# Substitutions in an antibody Fv facing a CobW domain protein

We started from an antibody Fv set against a CobW C-terminal domain-containing protein from Paracoccus methylarcula, possibly just one domain of it.

Target: MPVPARGHVPTPAPHGQFASLLLTPDGLVDAEGLAQALAGDPDITRAKGFVPTRTGLALLHVVGHRNSVEAATGDHPVGVVCIGLKGRLDPARLNRAMSDAEAAVRPVS

Starting Fv: VH: EVQLQQSGAELVKPGASVKLSCTASGFILKGYPIHWVKQRPEQGLEWIGRIKSHNGNTKYDPKFQGKATITADTSSNAAYLQLSSLTSEDTAVYFCARLDYESAYWGQGTLVTVSS VL: DIVLTQSPASLAVSLGQRATISCRASESVSDGDASLVHWYQQKPGQPPKLLIYRASNLYSGIPTRFSGSGSRTDFTLTINPVEADDVATYYCQQHYRPLIAFGGGTKLEIK

Every structure and binding outcome here was computed, and none was measured. Numbering runs sequentially along each chain, with binder residues marked VH or VL.

The Fv sat mostly on loops. VH R50, K52 and K59 formed salt bridges with target D26, and VH R98 with target D75. VH Y101 lay against target G27 and P52, while CDR-L1 reached target R54 and V105 to P107. This design was our first running best.

## VH H54M and VL Y96W

With these substitutions engineered in, the target was predicted to find the Fv a far looser partner. VH H54, in CDR-H2, had rested on target L22 and T24, while VL Y96, in CDR-L3, only grazed target R106 and P107. No reliable pose emerged. Losing the histidine ring or accommodating a larger tryptophan could each have been responsible.

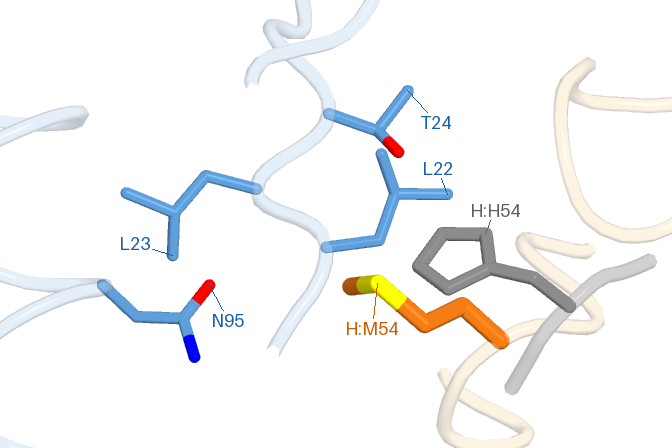
VH H54M near target L22 and T24, with the old side chain gray, the new one orange and target residues blue. Dashes in these pictures mark polar contacts in a single prediction; the discussion ignores those that don't recur across predictions.

## VH Y32V and VH K52H

This candidate was expected to bind far less avidly than the running best. VH Y32, in CDR-H1, had lain against target H76 and P77, hydrogen-bonding to the H76 backbone. VH K52 had hydrogen-bonded to target T24 and paired with D26. The new placement was uncertain, but both replacements are shorter, and histidine is mostly uncharged.

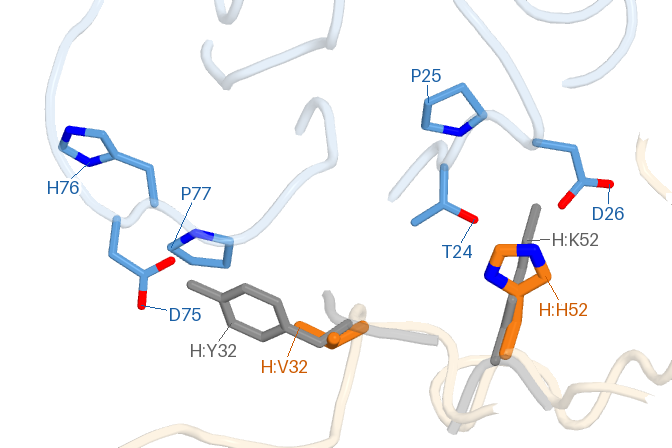
VH K52H and Y32V, laid onto the earlier pose, near target T24, D26, H76 and P77.

## VH G31L and VL A34T

With these introduced, predicted affinity rose. VH G31 had shared a backbone hydrogen bond with target V78, whereas leucine only brushed target L22, P77 and V78. VL A34 had simply leaned on target R54. Threonine kept that contact, reached target L28 and hydrogen-bonded to the backbone of T53, R54 and G56.

Elsewhere, VH Y101 traded target G27 for V78, VL D31 and D33 gained contacts with target R54, and VH K30 eased off target L22. A small hydroxyl plausibly suits this loop's exposed backbone, though neither substitution was tested alone. Both were carried forward.

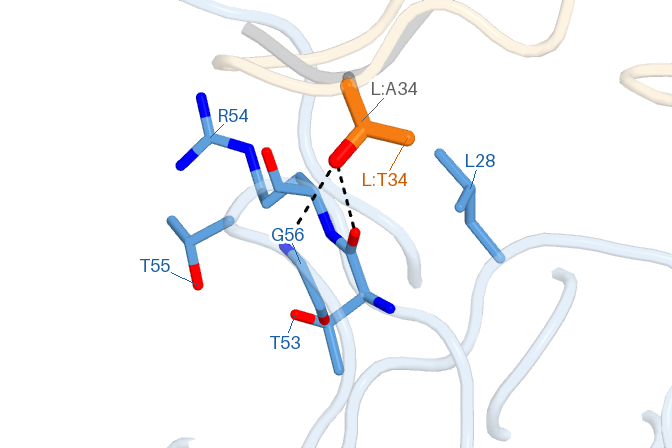
VL A34T near target T53, R54 and G56, with the old binder laid onto the new pose.

## VL T34F and VL Y96R

Here the Fv likely ranked far below the running best as a binder, and it could not be docked convincingly. VL T34 had gripped the target backbone around R54, and phenylalanine offers bulk without a hydroxyl. Arginine also added charge where VL Y96 had skimmed hydrophobic target L28.

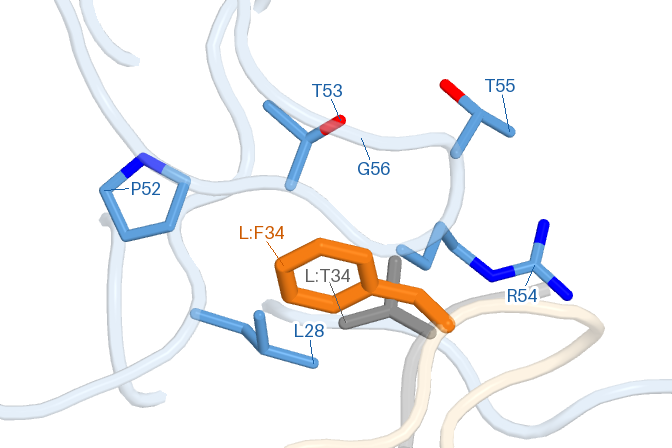
VL T34F, laid onto the earlier pose, beside target L28 and P52 to G56.

## VH K52Y and VL D31Y

This pair sharply weakened predicted affinity. VH K52 had held target T24 and D26, and VL D31 had nestled against target L28, R54 and V105. No dependable pose remained. Each tyrosine removed a charge near an opposite one on the target, which may explain the loss.

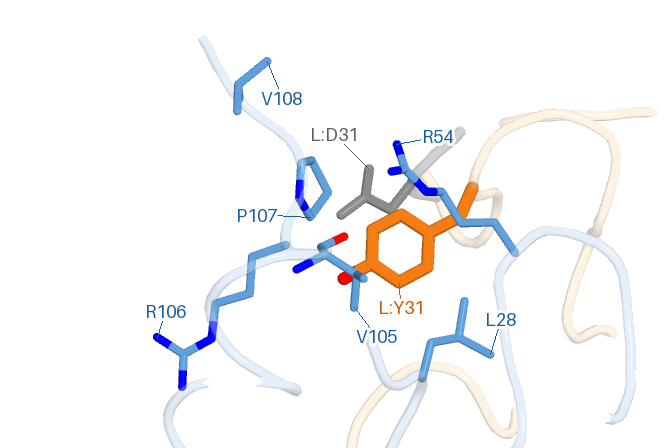
VL D31Y near target L28, R54 and V105.

## VH E102D and VL G32R

With these built in, the target was expected to find a much looser partner. VH E102, in CDR-H3, had lightly touched target L57 and G74, and VL G32 had grazed target R54 and V108. The candidate's placement was unresolved. Aspartate has less reach, and the new arginine might have repelled target R54.

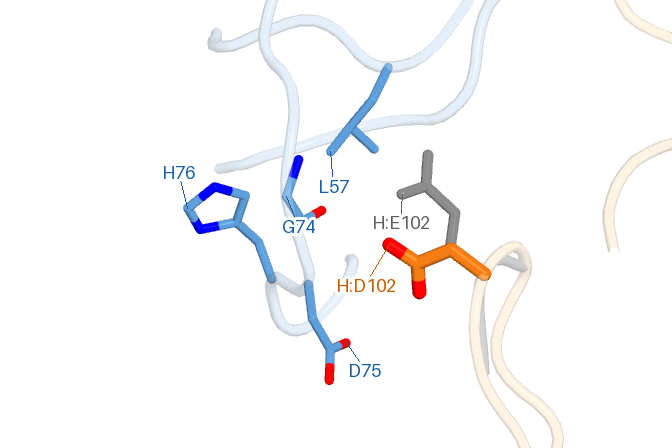
VH E102D, laid onto the earlier pose, near target L57 and G74.

## VH E102L and VL P98D

This mutant was predicted to bind much less avidly than the running best. VH E102 had skirted target L57 and G74, and VL P98 had rested on target D26. Without a trustworthy pose, we could only infer that acid facing acid was unfavorable, or that leucine lacked a useful polar tip.

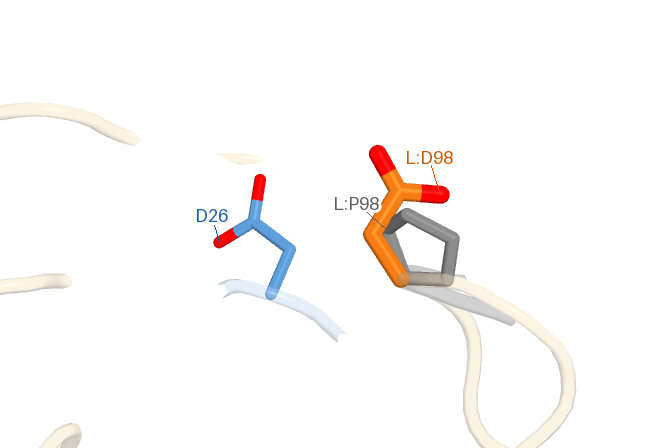
VL P98D beside target D26.

## VH Y32D and VH Y101I

With these introduced, computed affinity fell steeply, leaving no clear pose. VH Y32 had covered target P77. VH Y101 had contacted target P52 and V78 and hydrogen-bonded to the backbone of D26 and G27. Aromatic rings stack well on proline, and both rings were gone.

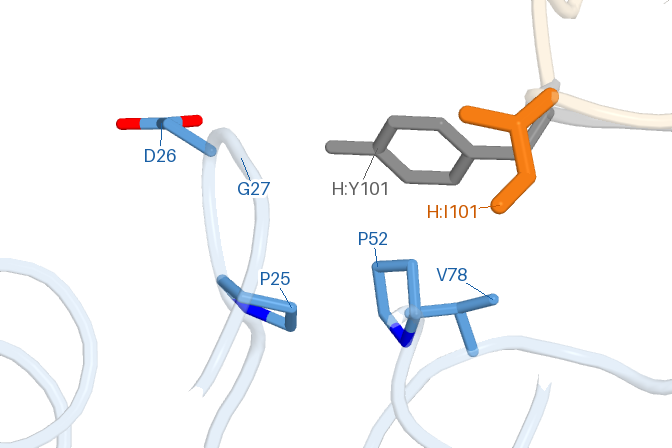
VH Y101I, laid onto the earlier pose, near target D26, G27, P52 and V78.

## VH P33E and VL R97K

With this pair, the Fv likely ranked above the running best as a binder. Neither original residue had held steady contact with the target, nor did VL K97. VH E33 actually brought a like charge near target D26, so the direct contacts did not explain the gain.

Elsewhere, VH E102 settled against target L57 and hydrogen-bonded to the G74 backbone, and VH S103 bonded to target D75, while VL T34 let go of target L28. CDR-H3 may have been seated better indirectly. Both substitutions were carried forward.

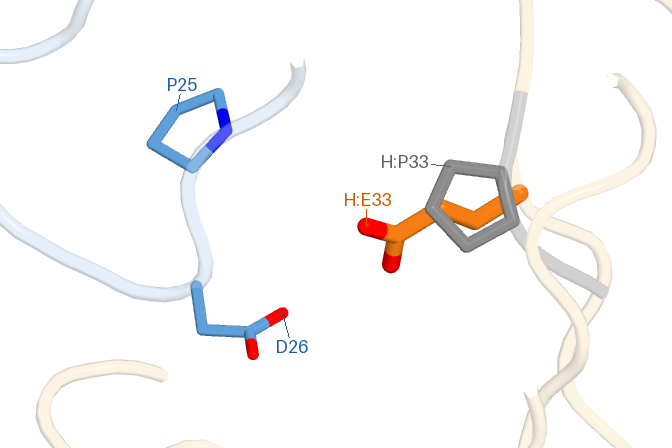
VH P33E near target P25 and D26.

## VH L31I and VL S30R

These greatly weakened predicted affinity, and no convincing complex formed. VH L31 had by now come to rest on target P77, while VL S30 had no stable contact. Isoleucine's branching near the backbone might have strained CDR-H1, or arginine might have disturbed CDR-L1.

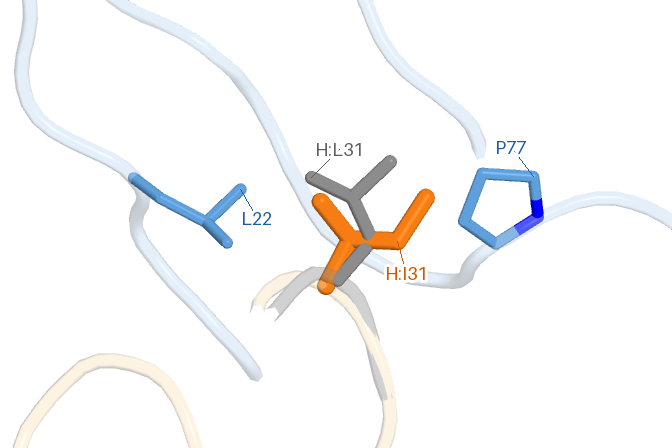
VH L31I, laid onto the earlier pose, near target L22 and P77.

## VH R98L and VH Y101N

Given these substitutions, the target was predicted to find the Fv a far looser partner. VH R98 had paired with target D75, and VH Y101 had spanned target P52 and V78. The pose became uncertain, plausibly because leucine cannot form a salt bridge and asparagine offers little nonpolar surface.

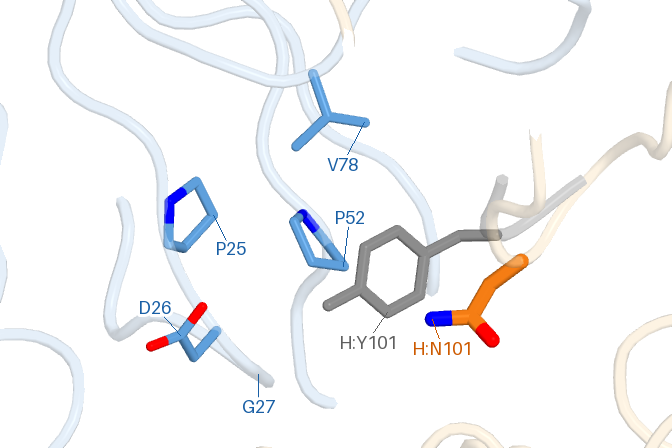
VH Y101N, laid onto the earlier pose, near target P52 and V78.

## VH K30L and VH R98Y

This candidate was expected to bind far less avidly than the running best, with no settled pose. VH K30 had only brushed target L22, but VH R98 had supplied the countercharge to target D75. Losing that charge again was the likelier cause, though it was not isolated.

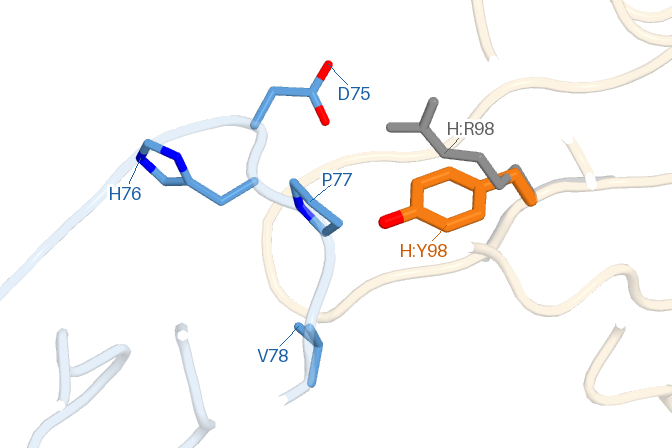
VH R98Y, laid onto the earlier pose, near target D75 to V78.

## VL S30N and VL Y96F

With these introduced, modelled affinity dropped sharply and the placement became unreliable. VL S30 had made no lasting contact, and VL Y96 had only grazed target D26, L28 and P107. Such light contacts did not explain so large a loss.

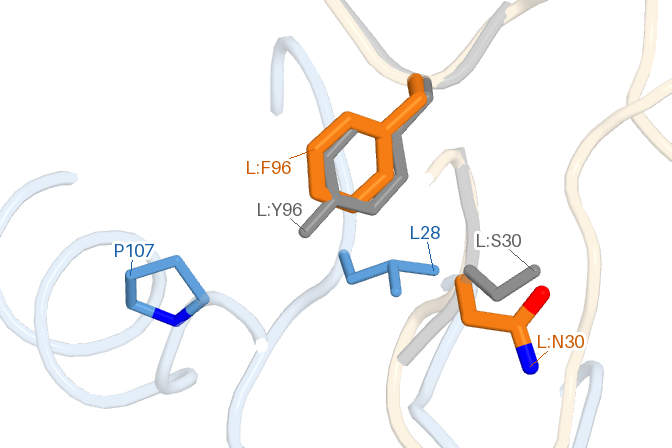
VL Y96F and S30N, laid onto the earlier pose, with target L28 and P107.

## VH R50Y and VH K52Q

This Fv likely ranked far below the running best as a binder. Both original residues had formed salt bridges with target D26, and VH K52 had also held target T24. No credible pose survived. Neutral replacements presumably left target D26 uncompensated beside acidic VH E33.

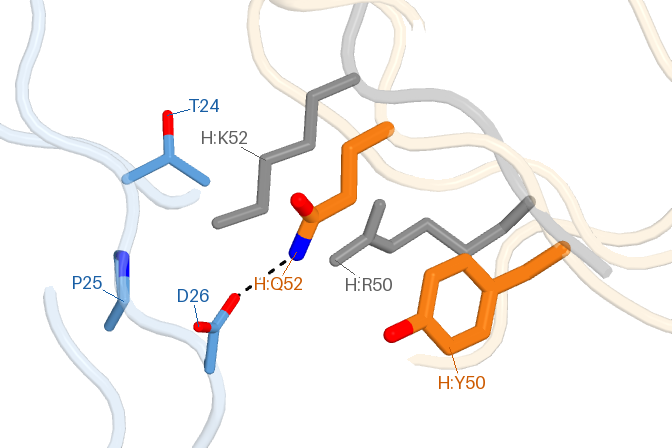
VH K52Q and R50Y near target T24, P25 and D26.

## VH Y101Q and VL D33N

This pair strongly weakened predicted affinity, and the docking was inconclusive. VH Y101 had lain across target P52 and V78, while VL D33 had met target R54 backbone to backbone. Asparagine could in principle keep that bond, so suspicion fell on the missing ring.

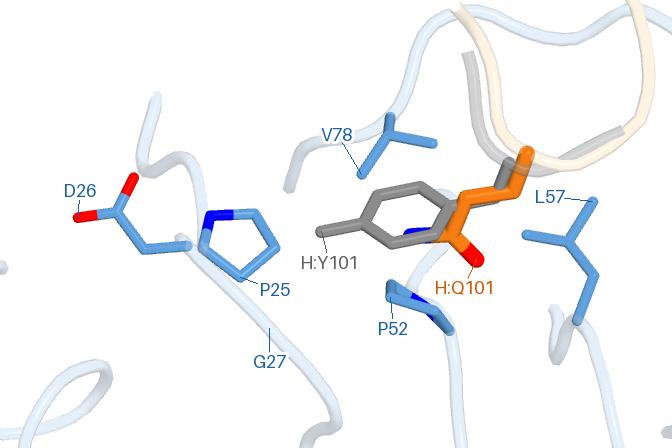
VH Y101Q, laid onto the earlier pose, near target P52, L57 and V78.

## VH A104G and VL D33S

With these engineered in, the target was expected to find an essentially unchanged partner. VH position 104 made no steady contact either way. VL S33 kept the main-chain bond to target R54 and also bonded to that backbone through its side chain, while VH H54 lost its hydrogen bond to the target L22 backbone. The acid at VL 33 seemed dispensable, but we kept the running best.

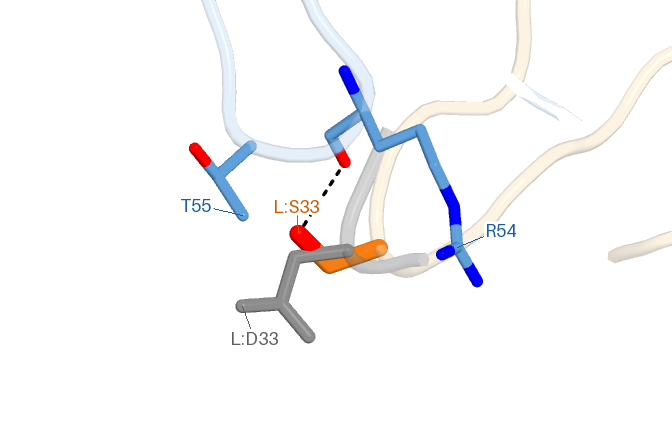
VL D33S beside target R54 and T55.

## VH E102D and VL T34A

This mutant was predicted to bind far less avidly than the running best, and its pose shifted. VH E102 had leaned on target L57 and hydrogen-bonded to T73 and the G74 backbone; aspartate merely grazed L57. VL A34 still touched target R54 but lost threonine's backbone bonds. VH S103 also released target D75, and VL D31 released target R54. Shortening both side chains probably loosened both loops.

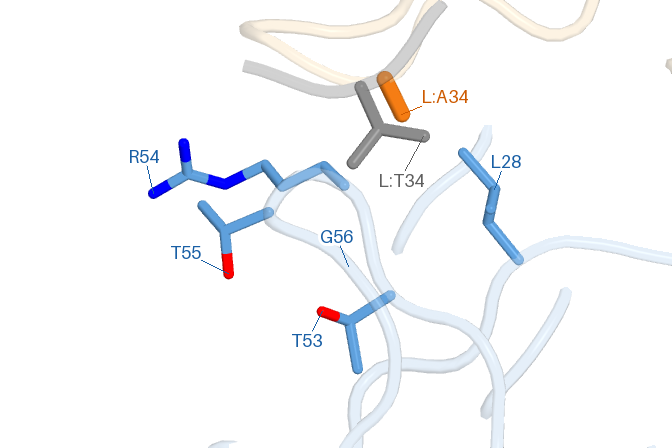
VL T34A beside target L28 and T53 to G56.

## VH E102Q and VL G32T

With these introduced, predicted affinity fell steeply. VH Q102 lost glutamate's hydrogen bonds and only skimmed target G56, L57 and G74. VL T32 grazed target R54, as glycine had.

VH Y101 gained a bond to the target D26 backbone and VL D31 reached target P107, but VH H54, VH Y101 and VL D33 lost contacts with target L22, V78 and R54, respectively. Glutamine matches glutamate's length, so charge may have mattered, although replacing glycine could also have stiffened CDR-L1.

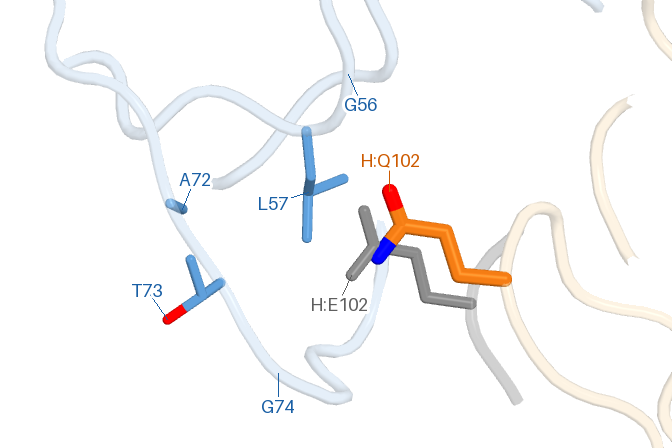
VH E102Q near target G56, L57, T73 and G74.

## What this target wants from a binder

The best design carried VH G31L, VH P33E, VL A34T and VL R97K. It had a confidently modelled interface and was predicted to bind far better than the start.

Final Fv: VH: EVQLQQSGAELVKPGASVKLSCTASGFILKLYEIHWVKQRPEQGLEWIGRIKSHNGNTKYDPKFQGKATITADTSSNAAYLQLSSLTSEDTAVYFCARLDYESAYWGQGTLVTVSS VL: DIVLTQSPASLAVSLGQRATISCRASESVSDGDTSLVHWYQQKPGQPPKLLIYRASNLYSGIPTRFSGSGSRTDFTLTINPVEADDVATYYCQQHYKPLIAFGGGTKLEIK

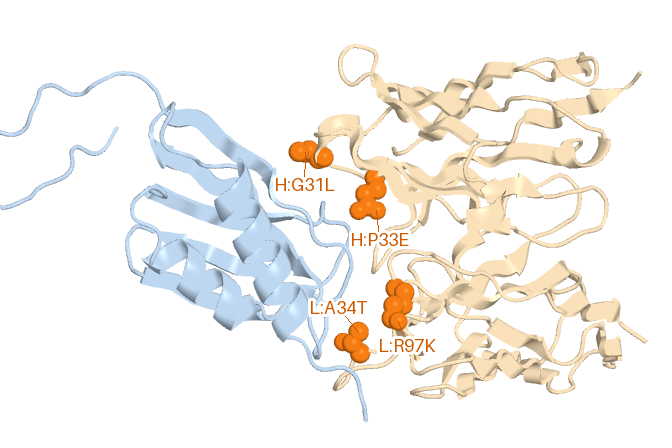
The final complex, target pale blue and binder pale orange, with side chains that differ from the start as orange spheres.

Because substitutions came in pairs, lessons about single positions remain inferences. The predictions favored positive charges facing the target's aspartates: VH R50 and K52 at target D26, and VH R98 at target D75. They favored nonpolar surface over its prolines, with VH L31 and Y32 on target P77 and the VH Y101 ring across target P52 and V78.

The target's loop backbones appeared to want polar partners of the right reach: glutamate at VH 102 for target T73 and G74, and threonine at VL 34 for target T53 to G56. VL D31 supplied the countercharge to target R54, while neighboring VL 33 tolerated serine.

The predictions argued against neutralizing the basic anchors, removing the tyrosine rings, or putting bulky or positive side chains into CDR-L1. Even lightly touching positions such as VL Y96 were not safe to treat as free.